# Mutations in a minibinder against a Dysgonomonas DUF2867 protein

The starting design is a 66-residue minibinder that lays two helices and their connecting loop against a mostly helical surface of its target, a DUF2867 domain-containing protein from an unclassified Dysgonomonas. All structures and binding outcomes described here come from computation rather than experiment.

Target sequence, possibly a single domain of the protein: MKVSRTSIVSDDLIFKYLPSSYKESFYCEVPHSDNLTADDLQVDFWTDLPKWIGLLFRLRNWLVKPFGLKHSESEVDVKAKLVECIRSGESFDMMSIPDKSEDETIFCLTDSHLTMYFSIRIIENEDNFSTIKYSTVVQFHNKLGFLYFYTILPFHYIIILYKIKRQMKKLF

Starting binder sequence: MSKEKELFEFLVEILEEFAEDTDDPELVKMLAKIFTSILKSFNSKTSRYFNKKAEKIMKEYIKRKK

Modelled complex:
Amino acid sequence: MKVSRTSIVSDDLIFKYLPSSYKESFYCEVPHSDNLTADDLQVDFWTDLPKWIGLLFRLRNWLVKPFGLKHSESEVDVKAKLVECIRSGESFDMMSIPDKSEDETIFCLTDSHLTMYFSIRIIENEDNFSTIKYSTVVQFHNKLGFLYFYTILPFHYIIILYKIKRQMKKLF
Amino acid sequence: MSKEKELFEFLVEILEEFAEDTDDPELVKMLAKIFTSILKSFNSKTSRYFNKKAEKIMKEYIKRKK
């Protein structure tokens, strides 16, 4: 299975958060699954954390320390809060689910520096295949948010592509 | 142990763990380039040494995935 770049289009629920300073979208084609929803994919995407991701978060915290940005807390706490957020629709600290549609769920992380929207959309196609579309939109609230995001952007890019491929192999 | 040496060893550990866990050699190359860039801000000799270690990790990755 191949991950390719695409654009956020007006059919996408996440489109309503445009225009933005940063946007990206990827898609992959997978066998259709009646059992998986966009919510399920969001839960898996954020809770399936291999050991090296924890090491990367430690590195990120080290790198952003000179910027005076807040460090994230335990990954275990984030995982539990994320599952509850998605299942109940309740906001927890920086996390929320601001919108959903029949085929798309939007996850949101926000603080005083930036807001990131991350969507997963399942588009059913012909011949028993689906397109899974992963989109990111970032809105910066100040210069620190901008500097922070572009400092960690190469890591974000690697993590997103890795997680998409991992999710495809695990669930499809 | 100096901060630079601690950082070097930490970056090697992350790259090795990532290489073990992924099946995409291009992502391993991208991460190695980022780590080389981080080390270059401290010492260009250290970044070149890291690059040689990253190449060795990539050769082992290719052998295992072949």
């Amino acid at each position: 299975m191949k991950v390719s770049r695409t654009s956020i289009v007006s059919d996408d629920l996440i489109f309503k958060y445009l225009p933005s300073s940063y946007k990206e979208s990827f898609y992959c084609e997978v066998p259709h699954s009646d059992n998986l929803t966009a919510d399920d994919l969001q839960v898996d995407f954020w809770t399936d954390l291999p050991k090296w991701i924890g090491l990367l978060f430690r590195l990120r915290n080290w790198l952003v320390k000179p910027f005076g940005l807040k460090h994230s807390e335990s990954e275990v706490d984030v995982k539990a809060k994320l599952v509850e957020c998605i299942r109940s629709g309740e906001s927890f600290d920086m996390m929320s689910i601001p919108d959903k549609s029949e085929d798309e769920t939007i996850f949101c992380l926000t603080d005083s520096h930036l807001t990131m929207y991350f969507s997963i959309r399942i588009i059913e196609n012909e011949d028993n295949f689906s397109t899974i579309k992963y989109s990111t939109v970032v809105q910066f609230h100040n210069k620190l948010g901008f500097l922070y995001f572009y400092t960690i952007l190469p890591f974000h890019y690697i993590i997103i592509l890795y997680k998409i491929k991992r999710q495809m192999k695990k669930l499809f | 142990m100096s901060k630079e040496k601690e950082l070097f060893e930490f970056l090697v550990e992350i790259l090795e763990e990532f290489a073990e866990d992924t099946d995409d050699p291009e992502l391993v190359k991208m991460l190695a380039k980022i780590f080389t860039s981080i080390l270059k801000s401290f010492n260009s000799k250290t970044s070149r040494y890291f690059n040689k270690k990253a190449e060795k990790i990539m050769k082992e990755y290719i052998k295992r995935k072949k």

The binder's first helix runs along target Trp52, Leu55, Leu56, Arg58 and Leu59, and its Asp21 forms hydrogen bonds with target Trp52 and Tyr162 and a salt bridge with target Arg166. In the binder's loop, Asp23 and Asp24 pair with target Lys169 and Lys165, respectively. The second helix covers target Pro154, Phe155, Tyr157, Ile158 and Leu161. Each mutant is made from, and compared with, the best design so far.

## Phe10 to Gln

The interaction between the target and the Phe10 to Gln mutant is predicted to benefit. In the first helix, phenylalanine lies against target Leu55, Arg58 and Leu59, whereas glutamine keeps only Leu59. Binder Lys3 and Glu6 now reach target Trp62, Glu6 with a hydrogen bond, although binder Leu11 and Phe35 lose hydrophobic contacts. Removing the ring may let the helix settle closer to that tryptophan. Gln10 is carried forward.

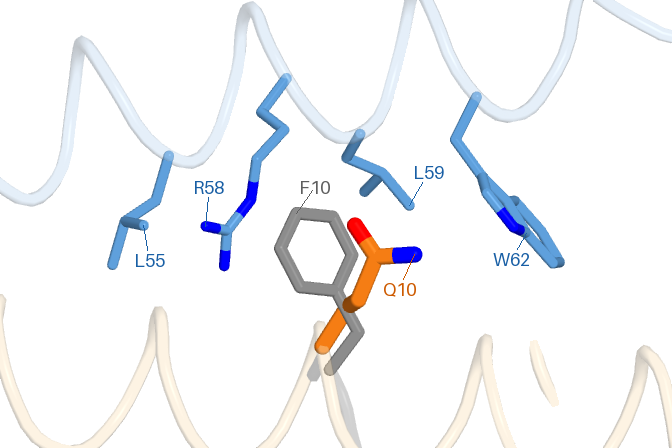
Phe10 to Gln beside target Leu55, Arg58, Leu59 and Trp62, with the old side chain gray, the new one orange and target residues blue. Here and below, any dashes link polar atoms that lie close in one sampled model; the text goes by what most predictions agree on, which may be fewer bonds.

## Gln10 to Ile

If Gln10 is replaced by Ile, the predicted result is impaired binding. Isoleucine still rests on target Leu59, and binder Leu11 regains contact with that residue, so the contacts do not explain the decline. A side chain branched at its beta carbon may fit less comfortably than a flexible one. Gln10 stays.

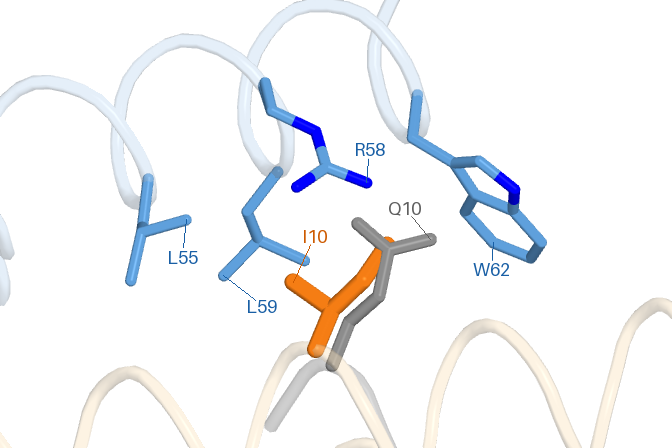
Gln10 to Ile near target Leu55, Arg58, Leu59 and Trp62.

## Glu17 to Phe

With Glu17 changed to Phe, modelled binding is far weaker than for the best design so far. This first-helix glutamate lies against target Lys51, Trp52 and Leu55 and forms a salt bridge with Lys51. The mutant cannot be placed reliably on the target, perhaps because a rigid ring crowds this closely packed spot, and it is discarded.

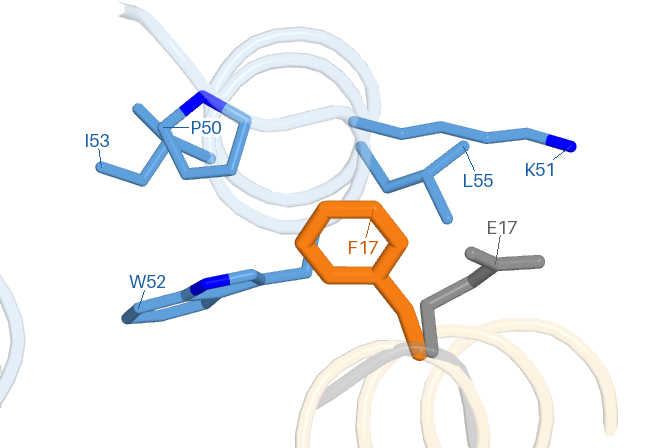
Glu17 to Phe, laid onto the earlier design's pose, with target Lys51, Trp52 and Leu55.

## Asp23 to Ala

The Asp23 to Ala mutant brings neither gain nor loss in predicted binding. The loop aspartate forms a salt bridge with target Lys169, while alanine makes no consistent contact. Exposed ion pairs often contribute little because water competes for both charges, which may be the case here. Asp23 is retained.

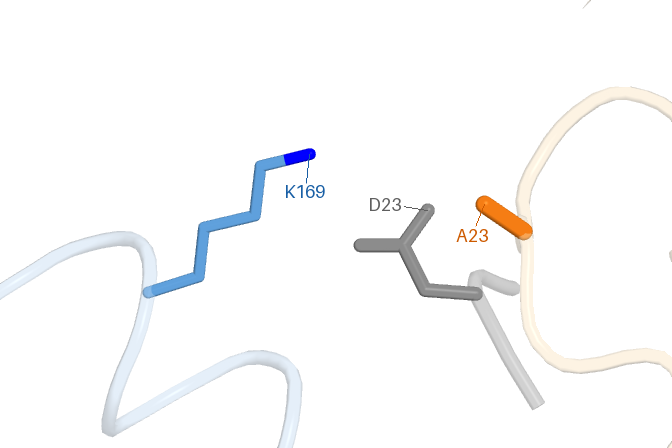
Asp23 to Ala opposite target Lys169.

## Gln10 to Val

The computed interaction suffers when Gln10 becomes Val. The shorter side chain no longer holds target Leu59. Binder Glu6 also loses target Trp62, and binder Glu13 loses a salt bridge with target Arg58, although binder Asp21 gains a hydrogen bond to target Trp52. Like isoleucine, valine is beta-branched and nonpolar, a combination that seems unsuited to this position. The mutation is dropped.

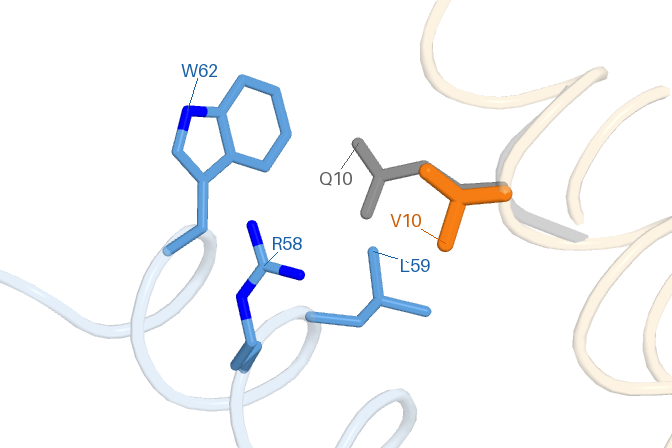
Gln10 to Val near target Arg58, Leu59 and Trp62.

## Phe18 to Tyr

If Phe18 is mutated to Tyr, binding is expected to be severely impaired. From the first helix, phenylalanine sits among target Trp52, Ile158 and Tyr162, but the mutant has no dependable binding arrangement. The added hydroxyl probably finds neither room nor a hydrogen-bond partner in this hydrophobic site. Tyrosine is not adopted.

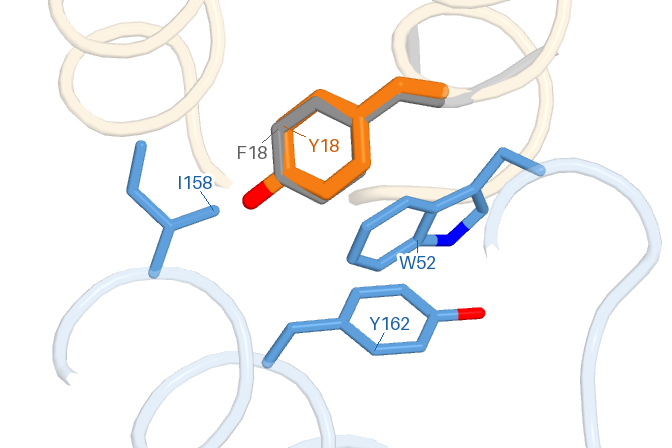
Phe18 to Tyr among target Trp52, Ile158 and Tyr162.

## Gln10 to Lys

With Lys in place of Gln10, predicted binding is about the same as for the best design so far. Lysine keeps target Leu59 and also reaches target Trp62, while binder Glu13 loses its salt bridge with target Arg58. Glutamine and lysine both offer a flexible stem with a polar tip, which may be what this position favors. Gln10 remains.

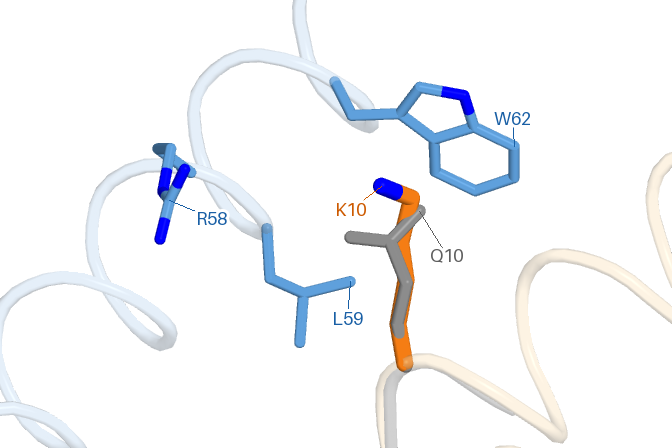
Gln10 to Lys beside target Arg58, Leu59 and Trp62.

## Phe18 to His

The Phe18 to His mutant is dropped, as it is predicted to bind far worse. The model no longer settles on a complex in which the former contacts with target Trp52, Ile158 and Tyr162 could be assessed. Histidine is smaller than phenylalanine, so the likelier difficulty is burying its polar ring nitrogens.

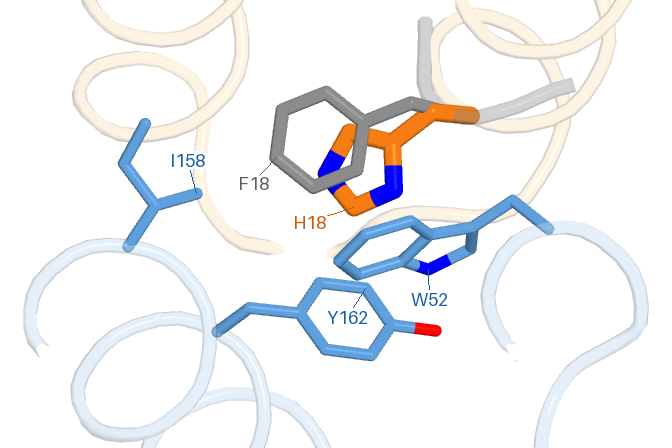
Phe18 to His, laid onto the earlier design's pose, with target Trp52, Ile158 and Tyr162.

## Leu7 to Tyr and Phe18 to Lys

The modelled interaction suffers greatly when Leu7 to Tyr is combined with Phe18 to Lys. Leu7, early in the first helix, ordinarily rests on target Trp62, and Phe18 fills the site beside target Trp52. The mutant's placement is uncertain. A buried charge at position 18 would fit the results for tyrosine and histidine there, but the two mutations cannot be separated, and neither is kept.

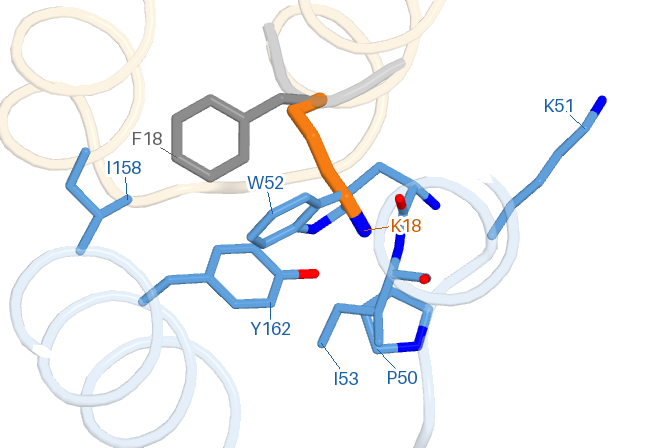
Phe18 to Lys, laid onto the earlier design's pose, with target Trp52, Ile158 and Tyr162.

## Leu31 to Phe

If Leu31 becomes Phe, the forecast for binding is essentially no change. This second-helix residue keeps target Ile158 and trades target Phe155 for Trp52. Binder Asp21 gains a hydrogen bond to target Trp52 but packs less against target Tyr162, and binder Glu6 loses its hydrogen bond to target Trp62. The site apparently accepts a larger hydrophobic group without rewarding it, so Leu31 stays.

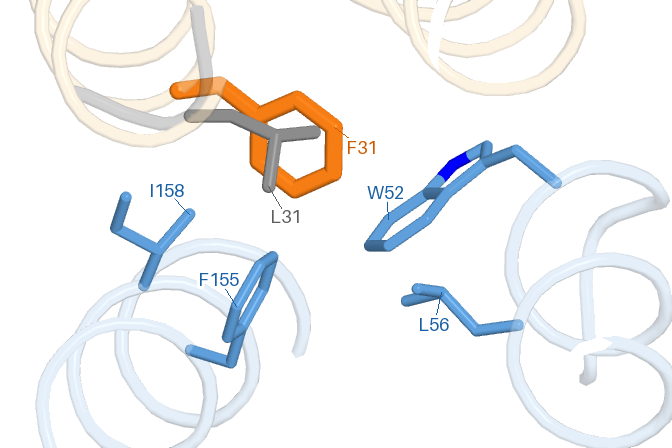
Leu31 to Phe among target Trp52, Leu56, Phe155 and Ile158.

## Asp23 to Thr

With Asp23 changed to Thr, computed binding is comparable to that of the best design so far. Threonine only grazes target Lys169 and cannot form the salt bridge. As with alanine, the loop seems able to do without this charge. The mutation is not carried forward.

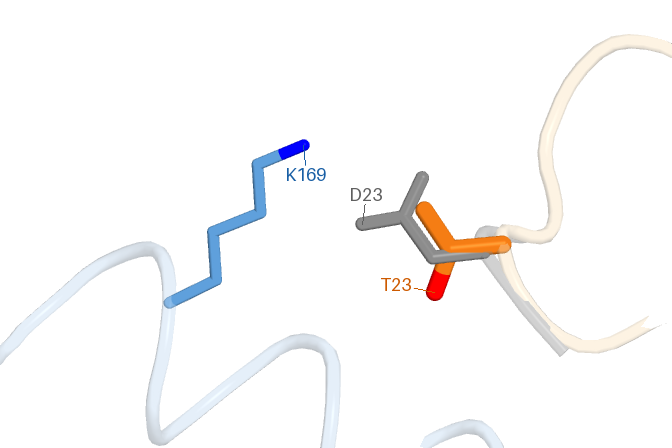
Asp23 to Thr opposite target Lys169.

## Asp23 to Glu

The Asp23 to Glu mutant offers no predicted gain or loss. The longer glutamate preserves the salt bridge with target Lys169 and also lies against that side chain. Since extending this pairing matters as little as removing it, position 23 appears peripheral. Aspartate remains.

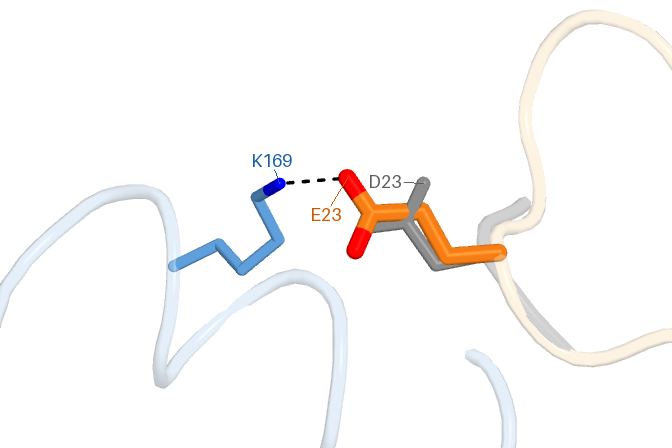
Asp23 to Glu beside target Lys169.

## Phe18 to Leu

The interaction with the target is expected to benefit from Phe18 to Leu. Leucine keeps target Trp52 and Tyr162 but gives up Ile158, while binder Leu31 gains contact with target Trp52. Binder Glu6 loses its hydrogen bond to target Trp62, Glu13 its salt bridge to target Arg58, and Thr22 its contact with target Tyr162, so the contacts alone do not account for the gain. Unlike tyrosine or histidine, leucine is wholly nonpolar, and its smaller size may let both helices close around the target's Trp52. Leu18 joins Gln10 in the best design so far.

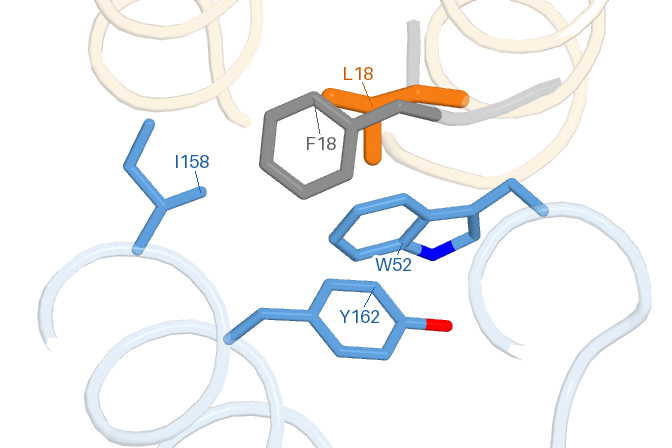
Phe18 to Leu among target Trp52, Ile158 and Tyr162.

## Asp21 to Glu

If Asp21 is lengthened to Glu, binding is predicted to stay about the same. At the end of the first helix, aspartate touches target Trp52, hydrogen-bonds to target Tyr162 and pairs with target Arg166. Glutamate loses that salt bridge but keeps Tyr162 and reaches the backbone of target Lys51 and Trp52 with hydrogen bonds. Binder Thr22 and Leu27 gain target Tyr162 and Leu161, respectively. Gains and losses seem to balance, and the mutant is set aside.

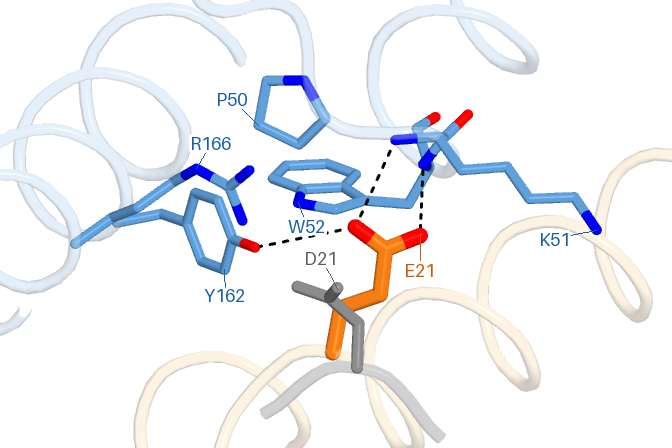
Asp21 to Glu with target Pro50, Lys51, Trp52, Tyr162 and Arg166.

## Glu17 to Ala and Asp21 to Glu

With both Glu17 to Ala and Asp21 to Glu in place, predicted binding is stronger than for the best design so far. Alanine stays against target Lys51 and Trp52, giving up Leu55 and the Lys51 salt bridge. Glu21 again trades target Arg166 for hydrogen bonds to the backbone of target Lys51 and Trp52, and now also touches target Pro50. The contacts gained by binder Thr22 and Leu27 recur.

Because Glu21 alone makes little difference, the gain points to Ala17, at least in combination with Glu21. A small residue may allow a closer approach or relieve repulsion between glutamates one turn apart. Both mutations are carried forward.

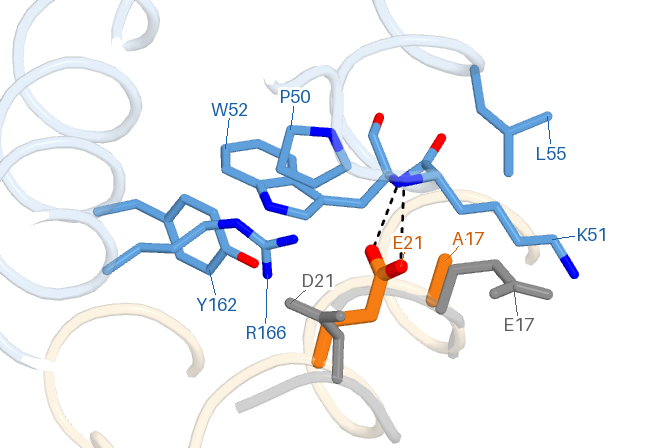
Glu17 to Ala and Asp21 to Glu with target Pro50, Lys51, Trp52, Leu55 and Tyr162.

## Glu21 to Asp and Thr22 to Asn

The mutant combining Glu21 to Asp with Thr22 to Asn is dropped, with weaker modelled binding. Aspartate loses the backbone hydrogen bonds and only brushes target Tyr162, and in the loop, asparagine fails to hold threonine's contact with that tyrosine. Binder Leu18 also loses target Tyr162, Ile34 loses target Pro154, and Leu27 shifts from target Leu161 to Ile158. This region appears to loosen, though neither mutation can be blamed individually.

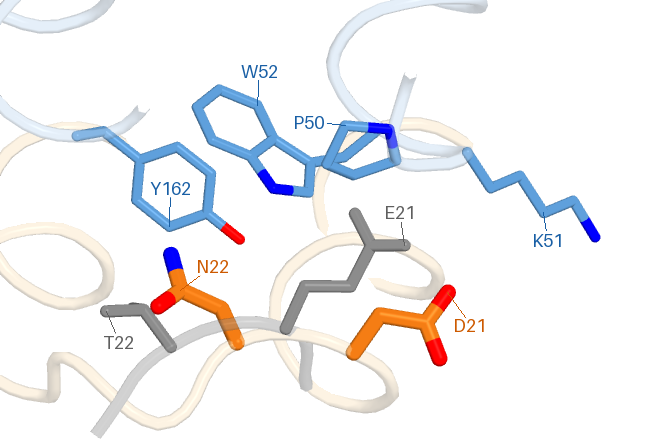
Glu21 to Asp and Thr22 to Asn near target Pro50, Lys51, Trp52 and Tyr162.

## Leu11 to Met and Phe35 to Leu

The predicted interaction suffers when Leu11 to Met and Phe35 to Leu are made together. In the first helix, methionine lies against target Leu59, which leucine only skims, and in the second, Leu35 keeps phenylalanine's contact with target Phe155. Binder Leu7 and Ile38 gain target Leu59 and Phe155, respectively. These contacts do not explain the decline, which might arise from altered packing within the binder. Neither mutation is kept.

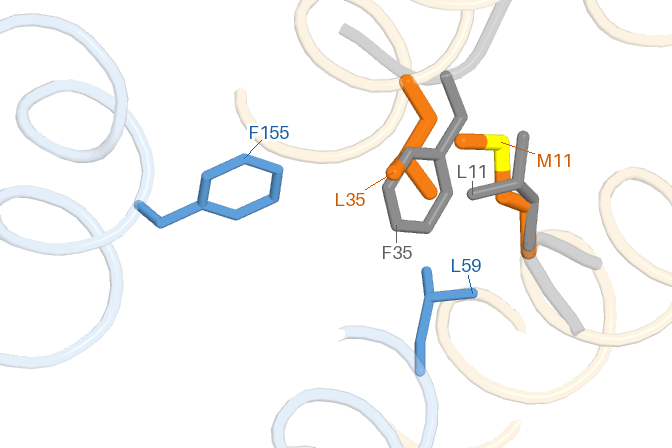
Leu11 to Met and Phe35 to Leu beside target Leu59 and Phe155.

## Leu7 to Met

If Leu7 is replaced by Met, no appreciable change in binding is expected. Both side chains rest on target Trp62, whose broad ring presumably accommodates either medium-sized hydrophobic residue. Leu7 is retained.

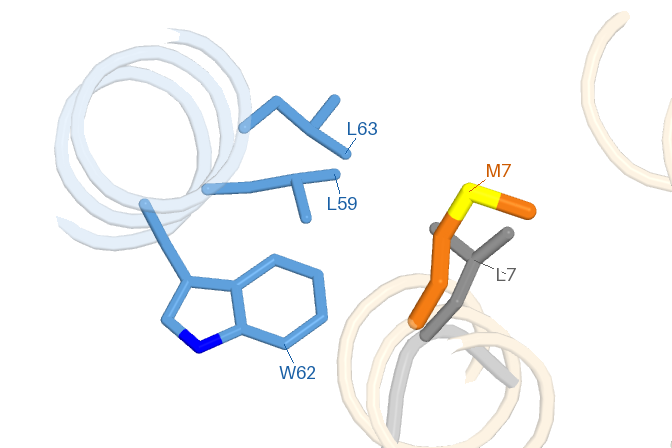
Leu7 to Met near target Leu59, Trp62 and Leu63.

## Leu7 to Lys and Leu31 to Gln

With Leu7 changed to Lys and Leu31 to Gln, computed binding is much weaker than for the best design so far. Leu7 ordinarily covers target Trp62, and Leu31 sits among target Trp52, Phe155 and Ile158. No trustworthy complex emerges for the mutant. Polar groups at these hydrophobic sites are a plausible cause, but either mutation or both could be responsible, and the pair is discarded.

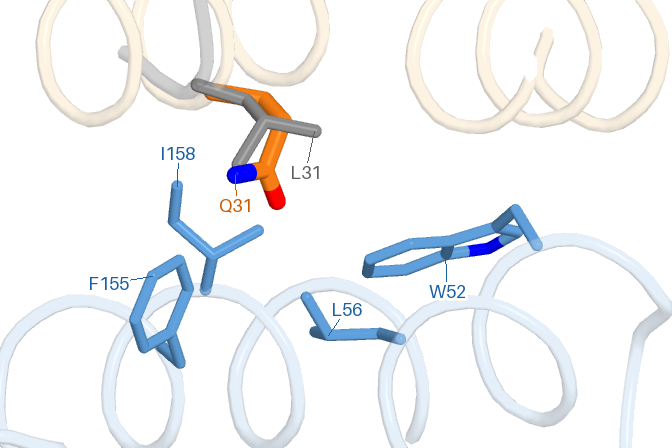
Leu31 to Gln among target Trp52, Leu56, Phe155 and Ile158.

## The resulting design

The best design overall carries Phe10 to Gln, Glu17 to Ala, Phe18 to Leu and Asp21 to Glu, all in the first helix. It is predicted to bind far better than the starting design, and its interface is modelled with confidence.

Final binder sequence: MSKEKELFEQLVEILEALAEETDDPELVKMLAKIFTSILKSFNSKTSRYFNKKAEKIMKEYIKRKK

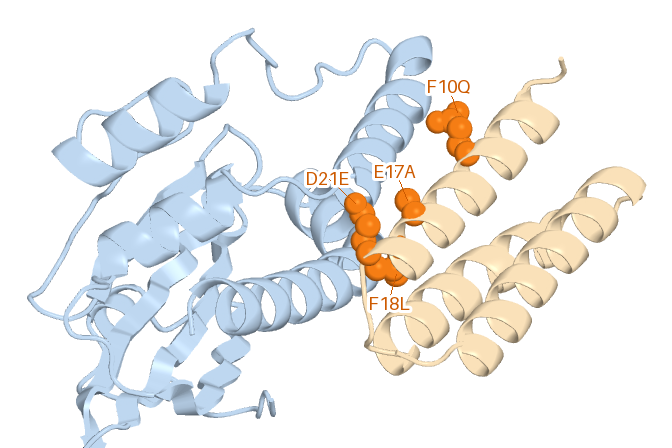
The final complex, with the target pale blue, the binder pale orange and side chains that differ from the start as orange spheres.

## What the predictions favor against this target

The predictions favor a compact, nonpolar center around target Trp52, Phe155, Ile158 and Tyr162. Binder position 18 does best with leucine among the residues tried, and position 31 accepts leucine or phenylalanine. Binder Ile14, Leu27, Met30 and Ile34 extend this hydrophobic surface, although they are untested by mutation. Beside it, alanine at position 17 is favored together with glutamate at 21, which reaches the backbone of target Lys51 and Trp52.

Toward target Leu59 and Trp62, position 10 prefers a flexible, polar-tipped glutamine or lysine, and position 7 takes leucine or methionine. The salt bridge from position 23 to target Lys169 appears dispensable.

The predictions argue against polar rings at position 18, phenylalanine at 17, and phenylalanine or beta-branched residues at 10. They also disfavor Tyr7 with Lys18, Lys7 with Gln31, Asp21 with Asn22, and Met11 with Leu35, though only as pairs. Against this target, a close hydrophobic fit appears to matter more than added bulk or surface salt bridges.